The target is a DUF4920 domain-containing protein from Flavobacteriaceae.

Target sequence: MKGFNILLVVLFVSFSSVGQDSQGNENGLKSYGAAITLENTKEAKHMLDAYHTMTAADTLQTKFTARVKEVCKVKGCWMKLDMANGEEVMVRFKDYGFFMPTDIEGKDVVVNGLAFVEEMNVEDQRHYAKDGGASDEEIGKIVTPKRTLGFEADGVLLKQ

Starting binder: EDLKERVFFALIEGYLYYKEKGYSRDEMERELKGFILGFRDYMSAEEMMDLLYRMFFMLMPRR

Folding the sequences together gives this model.
């Protein structure tokens, strides 16, 4: 048996109470993470255009608005934003210092932080599939690079 | 059943712990991957691949 990390098992069992804090306000906006303003906020379509010019070597500090497509149902520790034409952005939160509510699908947000693009080539995808126990048939279906539009949010405004 | 999401939350806690202890990206990847693989008999290959991908995404961008 390859090394069993008792520390990670203890963390799994001891599920921490990492909660979310929001700074409610009277304008129908709730703030998560660092306080941000609405100034210089890109629309989702314009931000998608920016992503299309980026490579894996690029990062972009930016702020944009989009609609929440999906959010982690356990603790709101990730979310996906609907950008346009079926494309989405996967959001993680800086240092995991805050999370989103689990019931925000369909609501609009403003995210401030670091945009990036990640591409996993076929070879690496197949290695992960093999490690995870995929059959040769399943591995054989992996034939295109996996491109992910990513964002690390340091602050989020949620419209109620 | 939400075992995959609970395992992912544990990955977040592990990541924060190893980062605080000064582990390199490669060291963190090794430890977190080993943790995920311990669940191989309790999940589908698709679920395992998703967790491995989320670990990869968690560690990106490289700097």
């Amino acid at each position: 048996m390859k090394g069993f990390n008792i520390l990670l098992v203890v963390l799994f069992v001891s599920f921490s109470s990492v909660g979310q804090d929001s700074q409610g306000n009277e304008n129908g906006l709730k703030s998560y993470g660092a306080a941000i303003t609405l100034e210089n906020t890109k629309e989702a379509k314009h931000m998608l255009d920016a992503y299309h010019t980026m490579t894996a070597a690029d990062t972009l500090q930016t702020k944009f608005t989009a609609r929440v497509k999906e959010v982690c149902k356990v603790k709101g520790c990730w979310m996906k934003l609907d950008m346009a034409n079926g494309e989405e952005v996967m959001v993680r939160f800086k240092d995991y210092g805050f999370f989103m509510p689990t019931d925000i699908e369909g609501k609009d947000v403003v995210v401030n932080g670091l945009a990036f693009v990640e591409e996993m080539n076929v070879e690496d995808q197949r290695h992960y599939a093999k490690d995870g126990g995929a059959s040769d048939e399943e591995i054989g279906k992996i034939v295109t690079p996996k491109r992910t539009l990513g964002f690390e949010a340091d602050g989020v405004l949620l419209k109620q | 059943e939400d075992l995959k999401e609970r395992v992912f939350f544990a990955l977040i806690e592990g990541y924060l712990y190893y980062k605080e202890k000064g582990y390199s990206r490669d060291e963190m990847e090794r430890e977190l991957k080993g943790f995920i693989l311990g669940f191989r008999d309790y999940m589908s290959a698709e679920e395992m691949m998703d967790l491995l991908y989320r670990m990869f995404f968690m560690l990106m961008p490289r700097r």

All structures and outcomes here come from computer prediction, and none has been measured in an experiment.

## Candidate 1

Glu13→Asp/Phe57→Tyr reduces predicted binding. The binder's Phe57, in helix 3, lies against target Met90, Arg92, Phe116, Thr148 and Gly150. Tyrosine keeps those neighbours and hydrogen-bonds to the backbone of target Met90 and Phe151, while Asp13 makes little contact. The binder also moves, so accommodating the hydroxyl may cost more than its bonds return.

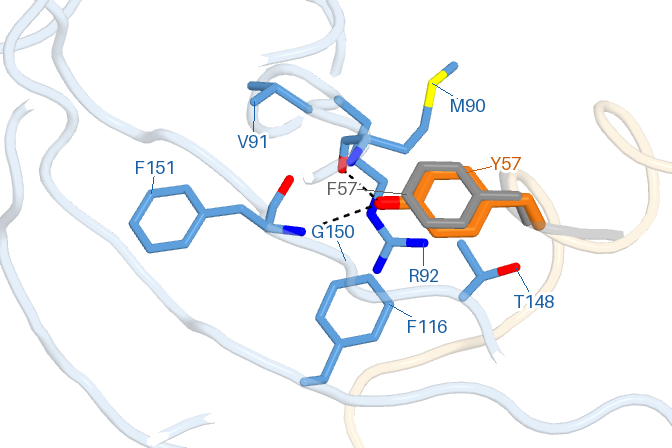
Phe57→Tyr near target Met90, Arg92 and Phe151, with the old side chain gray, the new one orange and target residues blue. Only one of the repeated predictions is pictured each time, with dashes for its possible hydrogen bonds; a bond that most other predictions lack is treated as absent in the text.

## Candidate 2

Leu32→Arg/Lys33→His scores far below the parent, still the starting design. In helix 2, the binder's Lys33 forms a salt bridge with target Asp131. Histidine, usually uncharged, offers a hydrogen bond instead. Position 32 has no lasting target contact either way, so arginine there might disturb the binder's own fold.

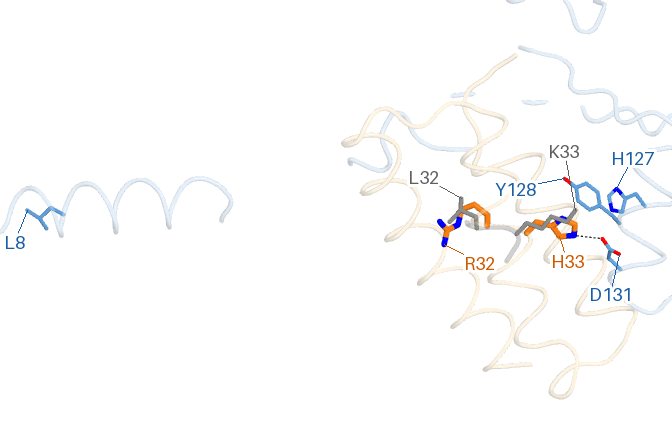
Leu32→Arg/Lys33→His with target His127, Tyr128 and Asp131.

## Candidate 3

With Glu5→Ile/Glu31→Leu, predicted affinity is much lower, and the binder cannot be placed reliably. The parent's Glu5, in helix 1, rests against target Val74 and Trp78 and hydrogen-bonds to the tryptophan, which isoleucine's side chain cannot do. Glu31 has no regular target partner, making position 5 the likelier cause.

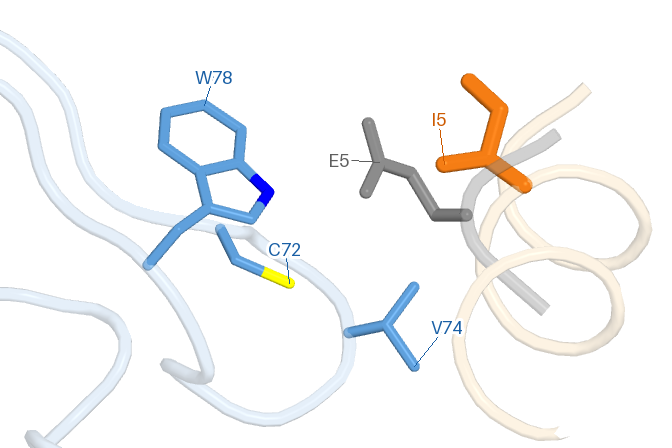
Glu5→Ile, overlaid on the parent's pose, near target Cys72, Val74 and Trp78.

## Candidate 4

Arg6→Glu/Leu16→Lys improves predicted binding and becomes the parent. In helix 1, Glu6 reaches target Val74, which Arg6 did not. Leu16 only grazed target Asp95 and Tyr96, whereas lysine hydrogen-bonds to the Tyr96 backbone, plausibly a better match for this polar loop. The binder also resettles, bringing its Tyr53 to target Gln125. Either edit could be responsible.

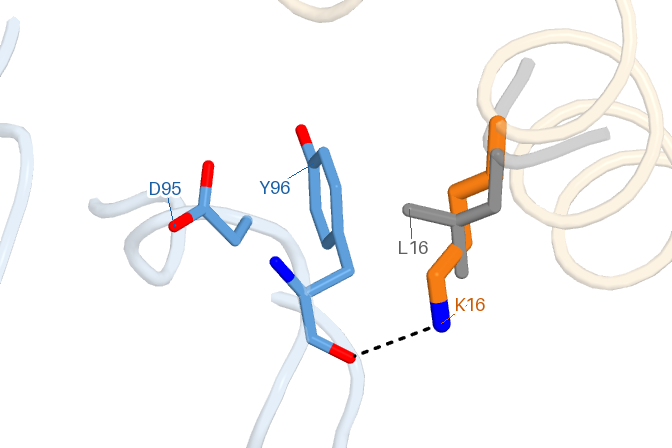
Leu16→Lys beside target Asp95 and Tyr96.

## Candidate 5

Glu5→Asp/Arg54→Asn ranks lower than the new parent. The binder's Asp5 keeps the charge but loses target Trp78, bonding to the backbone of target Lys73 instead. In helix 3, Arg54 also leaned on Trp78, while Asn54 just brushes target Met90. Both replacements appear too short to reach the tryptophan.

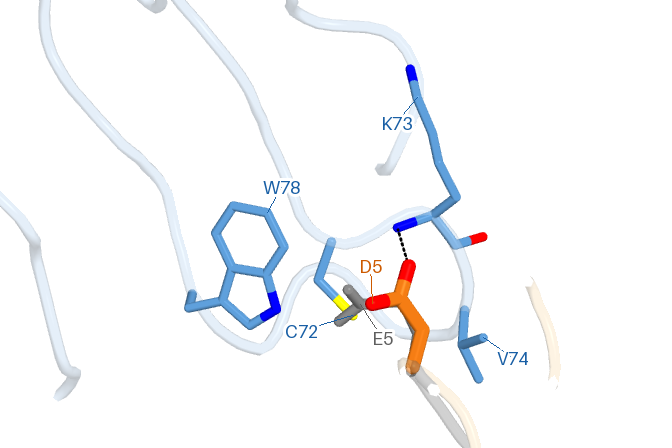
Glu5→Asp among target Cys72, Lys73, Val74 and Trp78.

## Candidate 6

The predicted effect of Lys16→Tyr/Arg40→Asn is strongly negative. The binder's Tyr16 lies against target Asp95 and Tyr96, exchanging lysine's bond to the Tyr96 backbone for one to the Asp95 backbone. Loop residue Arg40 bonded to the backbone of target Asp131, and asparagine loses that hold. The missing bond, or the removal of positive charges near target aspartates, may explain the drop.

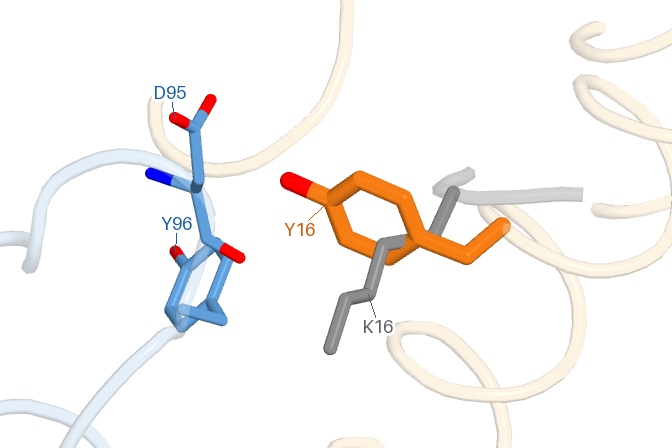
Lys16→Tyr next to target Asp95 and Tyr96.

## Candidate 7

Glu6→Lys/Leu37→Val lowers predicted affinity. Binder position 6 still touches target Val74, though a positive charge may be less welcome near target Lys73 and Lys75. In helix 2, the shorter Val37 hardly reaches target Asp131, which leucine sat against. The binder's Lys33 also loses a hydrogen bond to target His127.

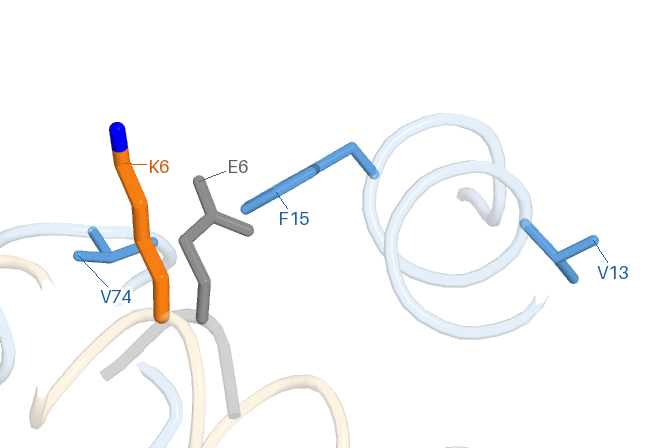
Glu6→Lys with target Val13, Phe15 and Val74.

## Candidate 8

Lys16→Leu/Leu52→Ile scores below the parent. Restoring leucine at binder position 16 removes the bond to the target Tyr96 backbone. In helix 3, Ile52 keeps target Tyr128 but loses Asp131, and the binder's Glu29 stops hydrogen-bonding to Tyr128. Isoleucine branches close to the backbone and may fit less well between the helices.

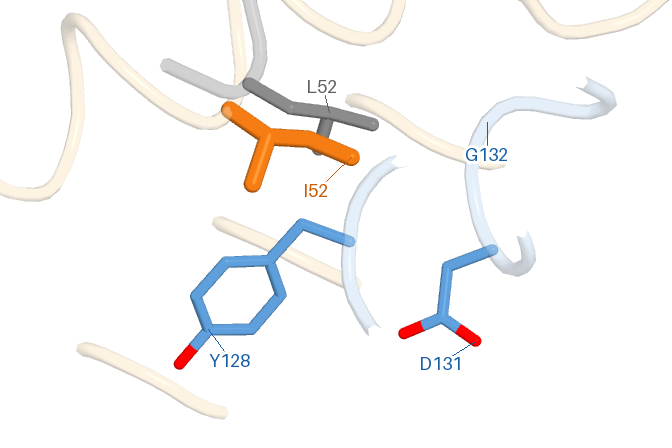
Leu52→Ile beside target Tyr128, Asp131 and Gly132.

## Candidate 9

Predicted binding is reduced by Arg54→Asn/Arg62→Lys. The binder's Asn54 again gives up target Trp78. In the binder's tail, Arg62 touched target Phe116, bonded to the Ala56 backbone and formed a salt bridge with Glu118. Lysine moves to target Leu114 and Glu152, pairing with the latter, which evidently does not make up for the combined losses.

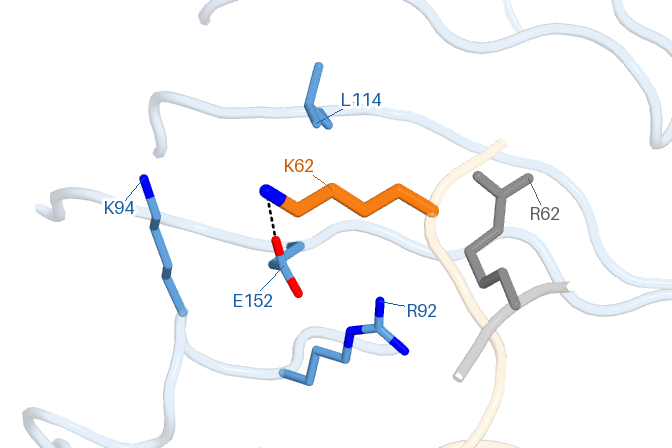
Arg62→Lys, with the parent overlaid on the new pose, near target Leu114 and Glu152.

## Candidate 10

Phe56→Ile/Arg62→Lys ranks lower. The binder's Phe56, in helix 3, spans target Glu118, Met120 and Tyr128, and the smaller isoleucine loses Glu118. Lys62 only skims that glutamate, forming no salt bridge this time. Both edits loosen the hold on Glu118, a plausible cause of the decline.

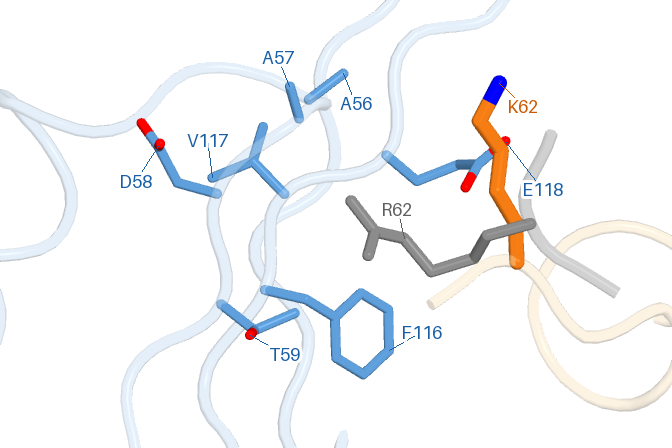
Arg62→Lys near target Ala56, Phe116 and Glu118.

## Candidate 11

For Glu5→Ile/Leu52→Val, predicted affinity is far lower, with no trustworthy placement of the binder. Ile5 cannot keep the parent's hydrogen bond to target Trp78, and Val52 offers less reach toward target Tyr128 and Asp131. Candidate 3 shares both Ile5 and this outcome, which strengthens the suspicion about position 5.

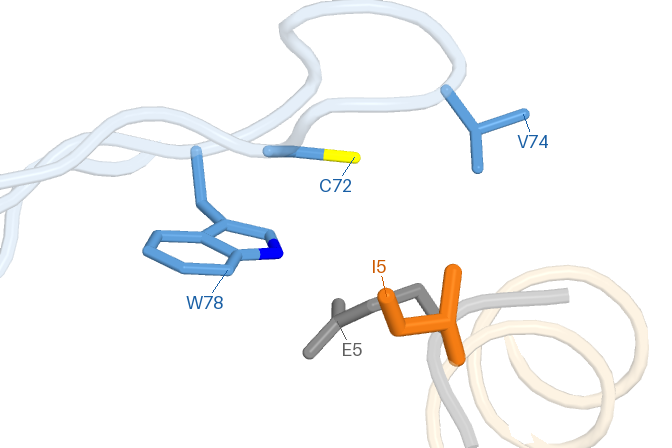
Glu5→Ile with target Cys72, Val74 and Trp78.

## Candidate 12

Phe57→Ile/Arg62→Lys has a large negative predicted effect. The binder's Phe57 covered target Met90, Phe116, Glu118, Thr148 and Gly150. Isoleucine retains only Thr148 of these, adding a backbone bond to target Arg92. Lys62 loses its grip on the target and the binder repositions. A branched side chain seems a poor substitute for a flat ring on these strands.

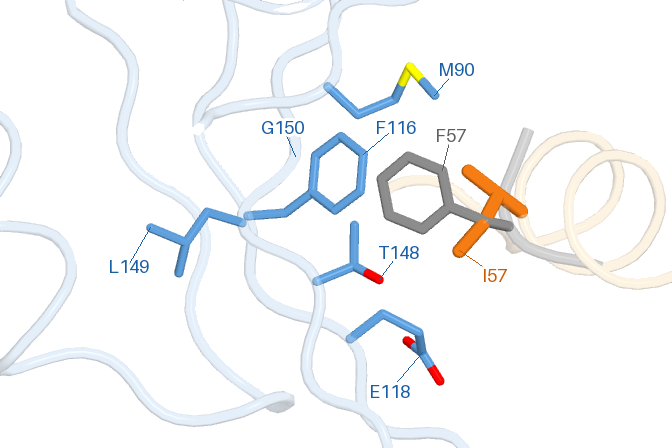
Phe57→Ile facing target Met90, Phe116, Thr148 and Gly150.

## Candidate 13

Phe57→Asn/Arg62→Lys scores below the parent. The binder's Asn57 touches target Glu118 and bonds through its backbone to Arg92, leaving the ring's other partners behind. Lys62 pairs with target Glu152. This design differs from candidate 12 only at position 57 and suffers less, so hydrophobicity alone is apparently not what that site needs.

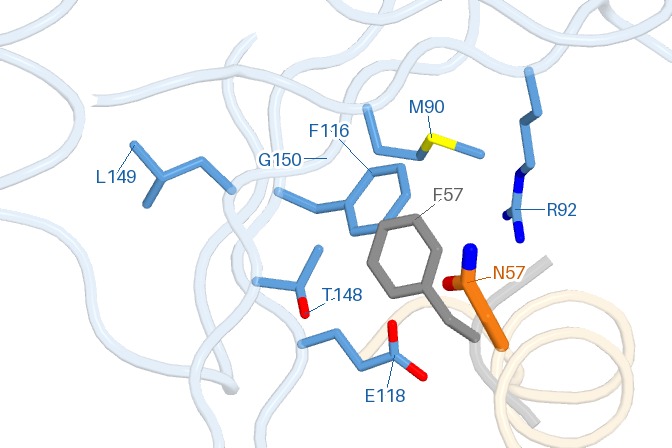
Phe57→Asn near target Met90, Arg92, Phe116 and Glu118.

## Candidate 14

Glu1→Gln/Tyr53→Met raises predicted affinity, and both edits carry forward in a new parent. In helix 3, Met53 keeps target Met120 and adds Lys146, giving up tyrosine's contacts with Gln125 and Tyr128. As the binder adjusts, its Met49 takes over those residues and Phe57 regains target Arg92. Flexible methionine may let the helix seat better. Position 1 stays off the interface, though a contribution from it cannot be excluded.

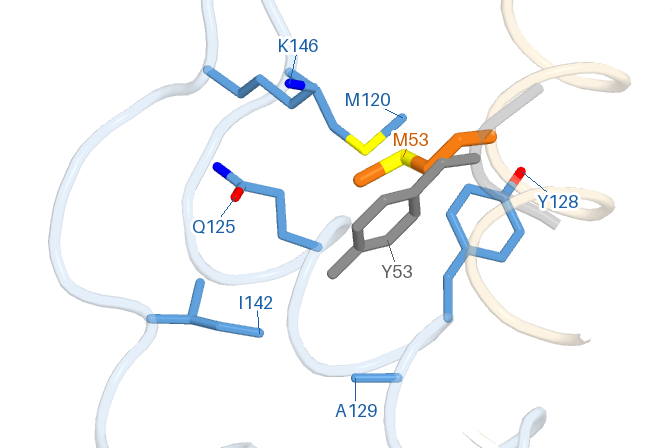
Tyr53→Met among target Met120, Gln125, Tyr128 and Lys146.

## Candidate 15

Gly38→Ser/Leu52→Phe reduces predicted binding. The binder's Phe52 keeps target Tyr128 and adds Asp131, but its Met55 loses Tyr128 and its Phe56 loses Glu118. The larger ring may push helix 3 out of its best position. Ser38, in helix 2, adds only a faint touch on target Ile6.

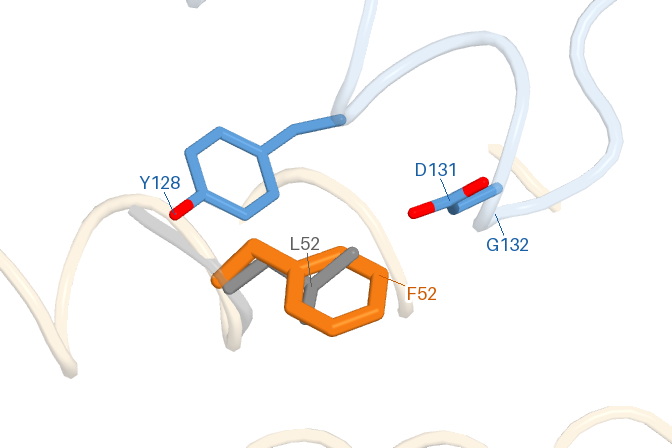
Leu52→Phe, with the parent overlaid on the new pose, beside target Tyr128 and Asp131.

## Candidate 16

Met49→Leu/Phe57→Asn ranks far lower. In helix 3, Leu49 keeps target Tyr128 but loses Gln125 and Ala129. Asn57 retains just a backbone bond to target Arg92, with none of the ring's packing, and the binder is displaced. The fall exceeds that of candidate 13, perhaps because the helix loosens at both ends, although the parents also differ.

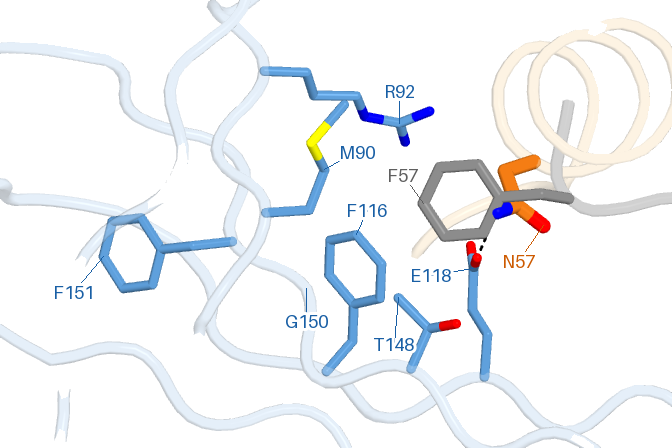
Phe57→Asn opposite target Met90, Arg92, Phe116 and Thr148.

## Candidate 17

Predicted affinity is much lower with Glu5→Val/Leu37→Tyr. The binder's Val5 still meets target Val74 but loses Trp78 and its hydrogen bond, and neighbouring Glu6 comes away from Val74. Tyr37, despite its size, scarcely contacts target Asp131. Losing Trp78 at position 5 again looks costly, though Tyr37 may share the blame.

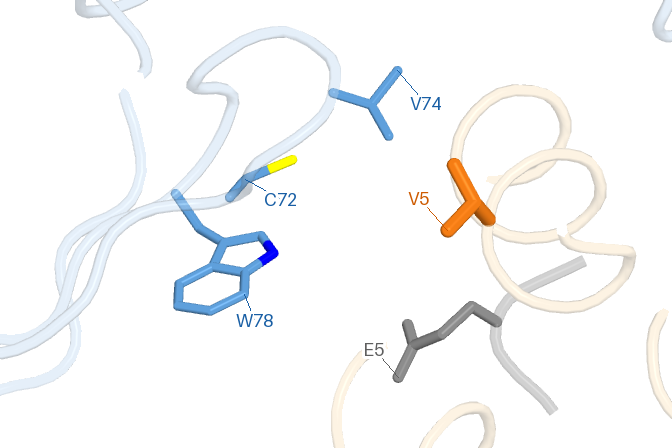
Glu5→Val near target Cys72, Val74 and Trp78.

## Candidate 18

Phe9→Tyr/Ala45→Ser leaves predicted binding essentially unchanged, and the parent stays. In helix 1, Tyr9 meets target Lys75 and Phe99 just as phenylalanine did. At the start of helix 3, Ser45 keeps alanine's contacts with target Gly133 and Ala134. Both sites seem to have room for a hydroxyl without benefiting from it.

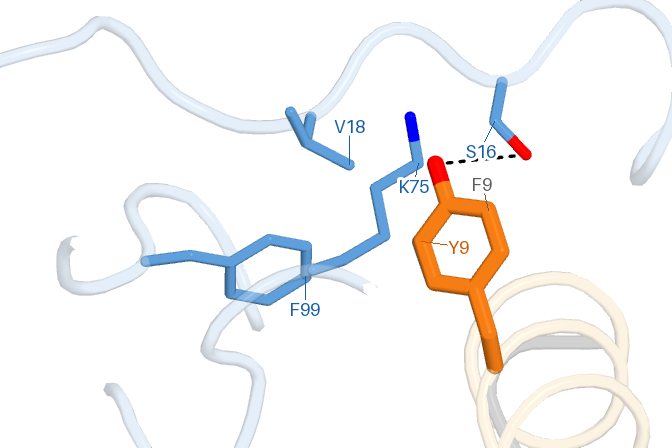
Phe9→Tyr, with the parent overlaid on the new pose, near target Lys75 and Phe99.

## What the target wants

The best design is candidate 14, carrying Glu1→Gln/Arg6→Glu/Leu16→Lys/Tyr53→Met. Its predicted binding is far better than the starting design's, and its interface is modelled with confidence.

Final binder: QDLKEEVFFALIEGYKYYKEKGYSRDEMERELKGFILGFRDYMSAEEMMDLLMRMFFMLMPRR

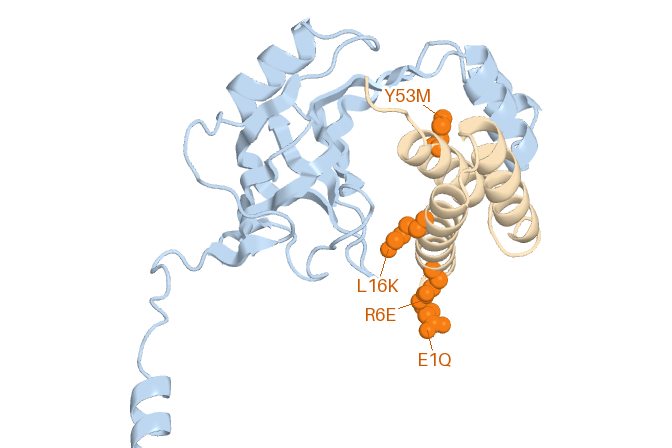
The final complex, with the target pale blue, the binder pale orange and side chains that differ from the start as orange spheres.

Because edits came in pairs, most preferences are inferred. On binder helix 3, the predictions favor Phe57 against the target strands around Met90, Arg92 and Phe116, with Phe56 beside it. They also favor flexible methionines at 49 and 53, Leu52 against target Tyr128, and a long Arg54 reaching target Trp78.

On helix 1, they favor Glu5 hydrogen-bonded to target Trp78, since every candidate replacing it ranks lower. Glu6 and Lys16 are favored as a pair, although Lys16's backbone contact does not persist in the final model. The binder's Phe8, Ile12 and Tyr15 cover target Cys77, Trp78 and Tyr96, and its Lys19 pairs with target Asp95, but these positions are untested. Position 9 accepts either aromatic tried, and position 45 either small residue.

Elsewhere on the binder, the predictions favor Lys33 and Leu37 against target Asp131, and keeping Arg40 and Arg62. They argue against shortening side chains that reach the target, putting valine or isoleucine at the contact positions tried, and adding bulk at 37, 52 or 57, even where it brings a new contact.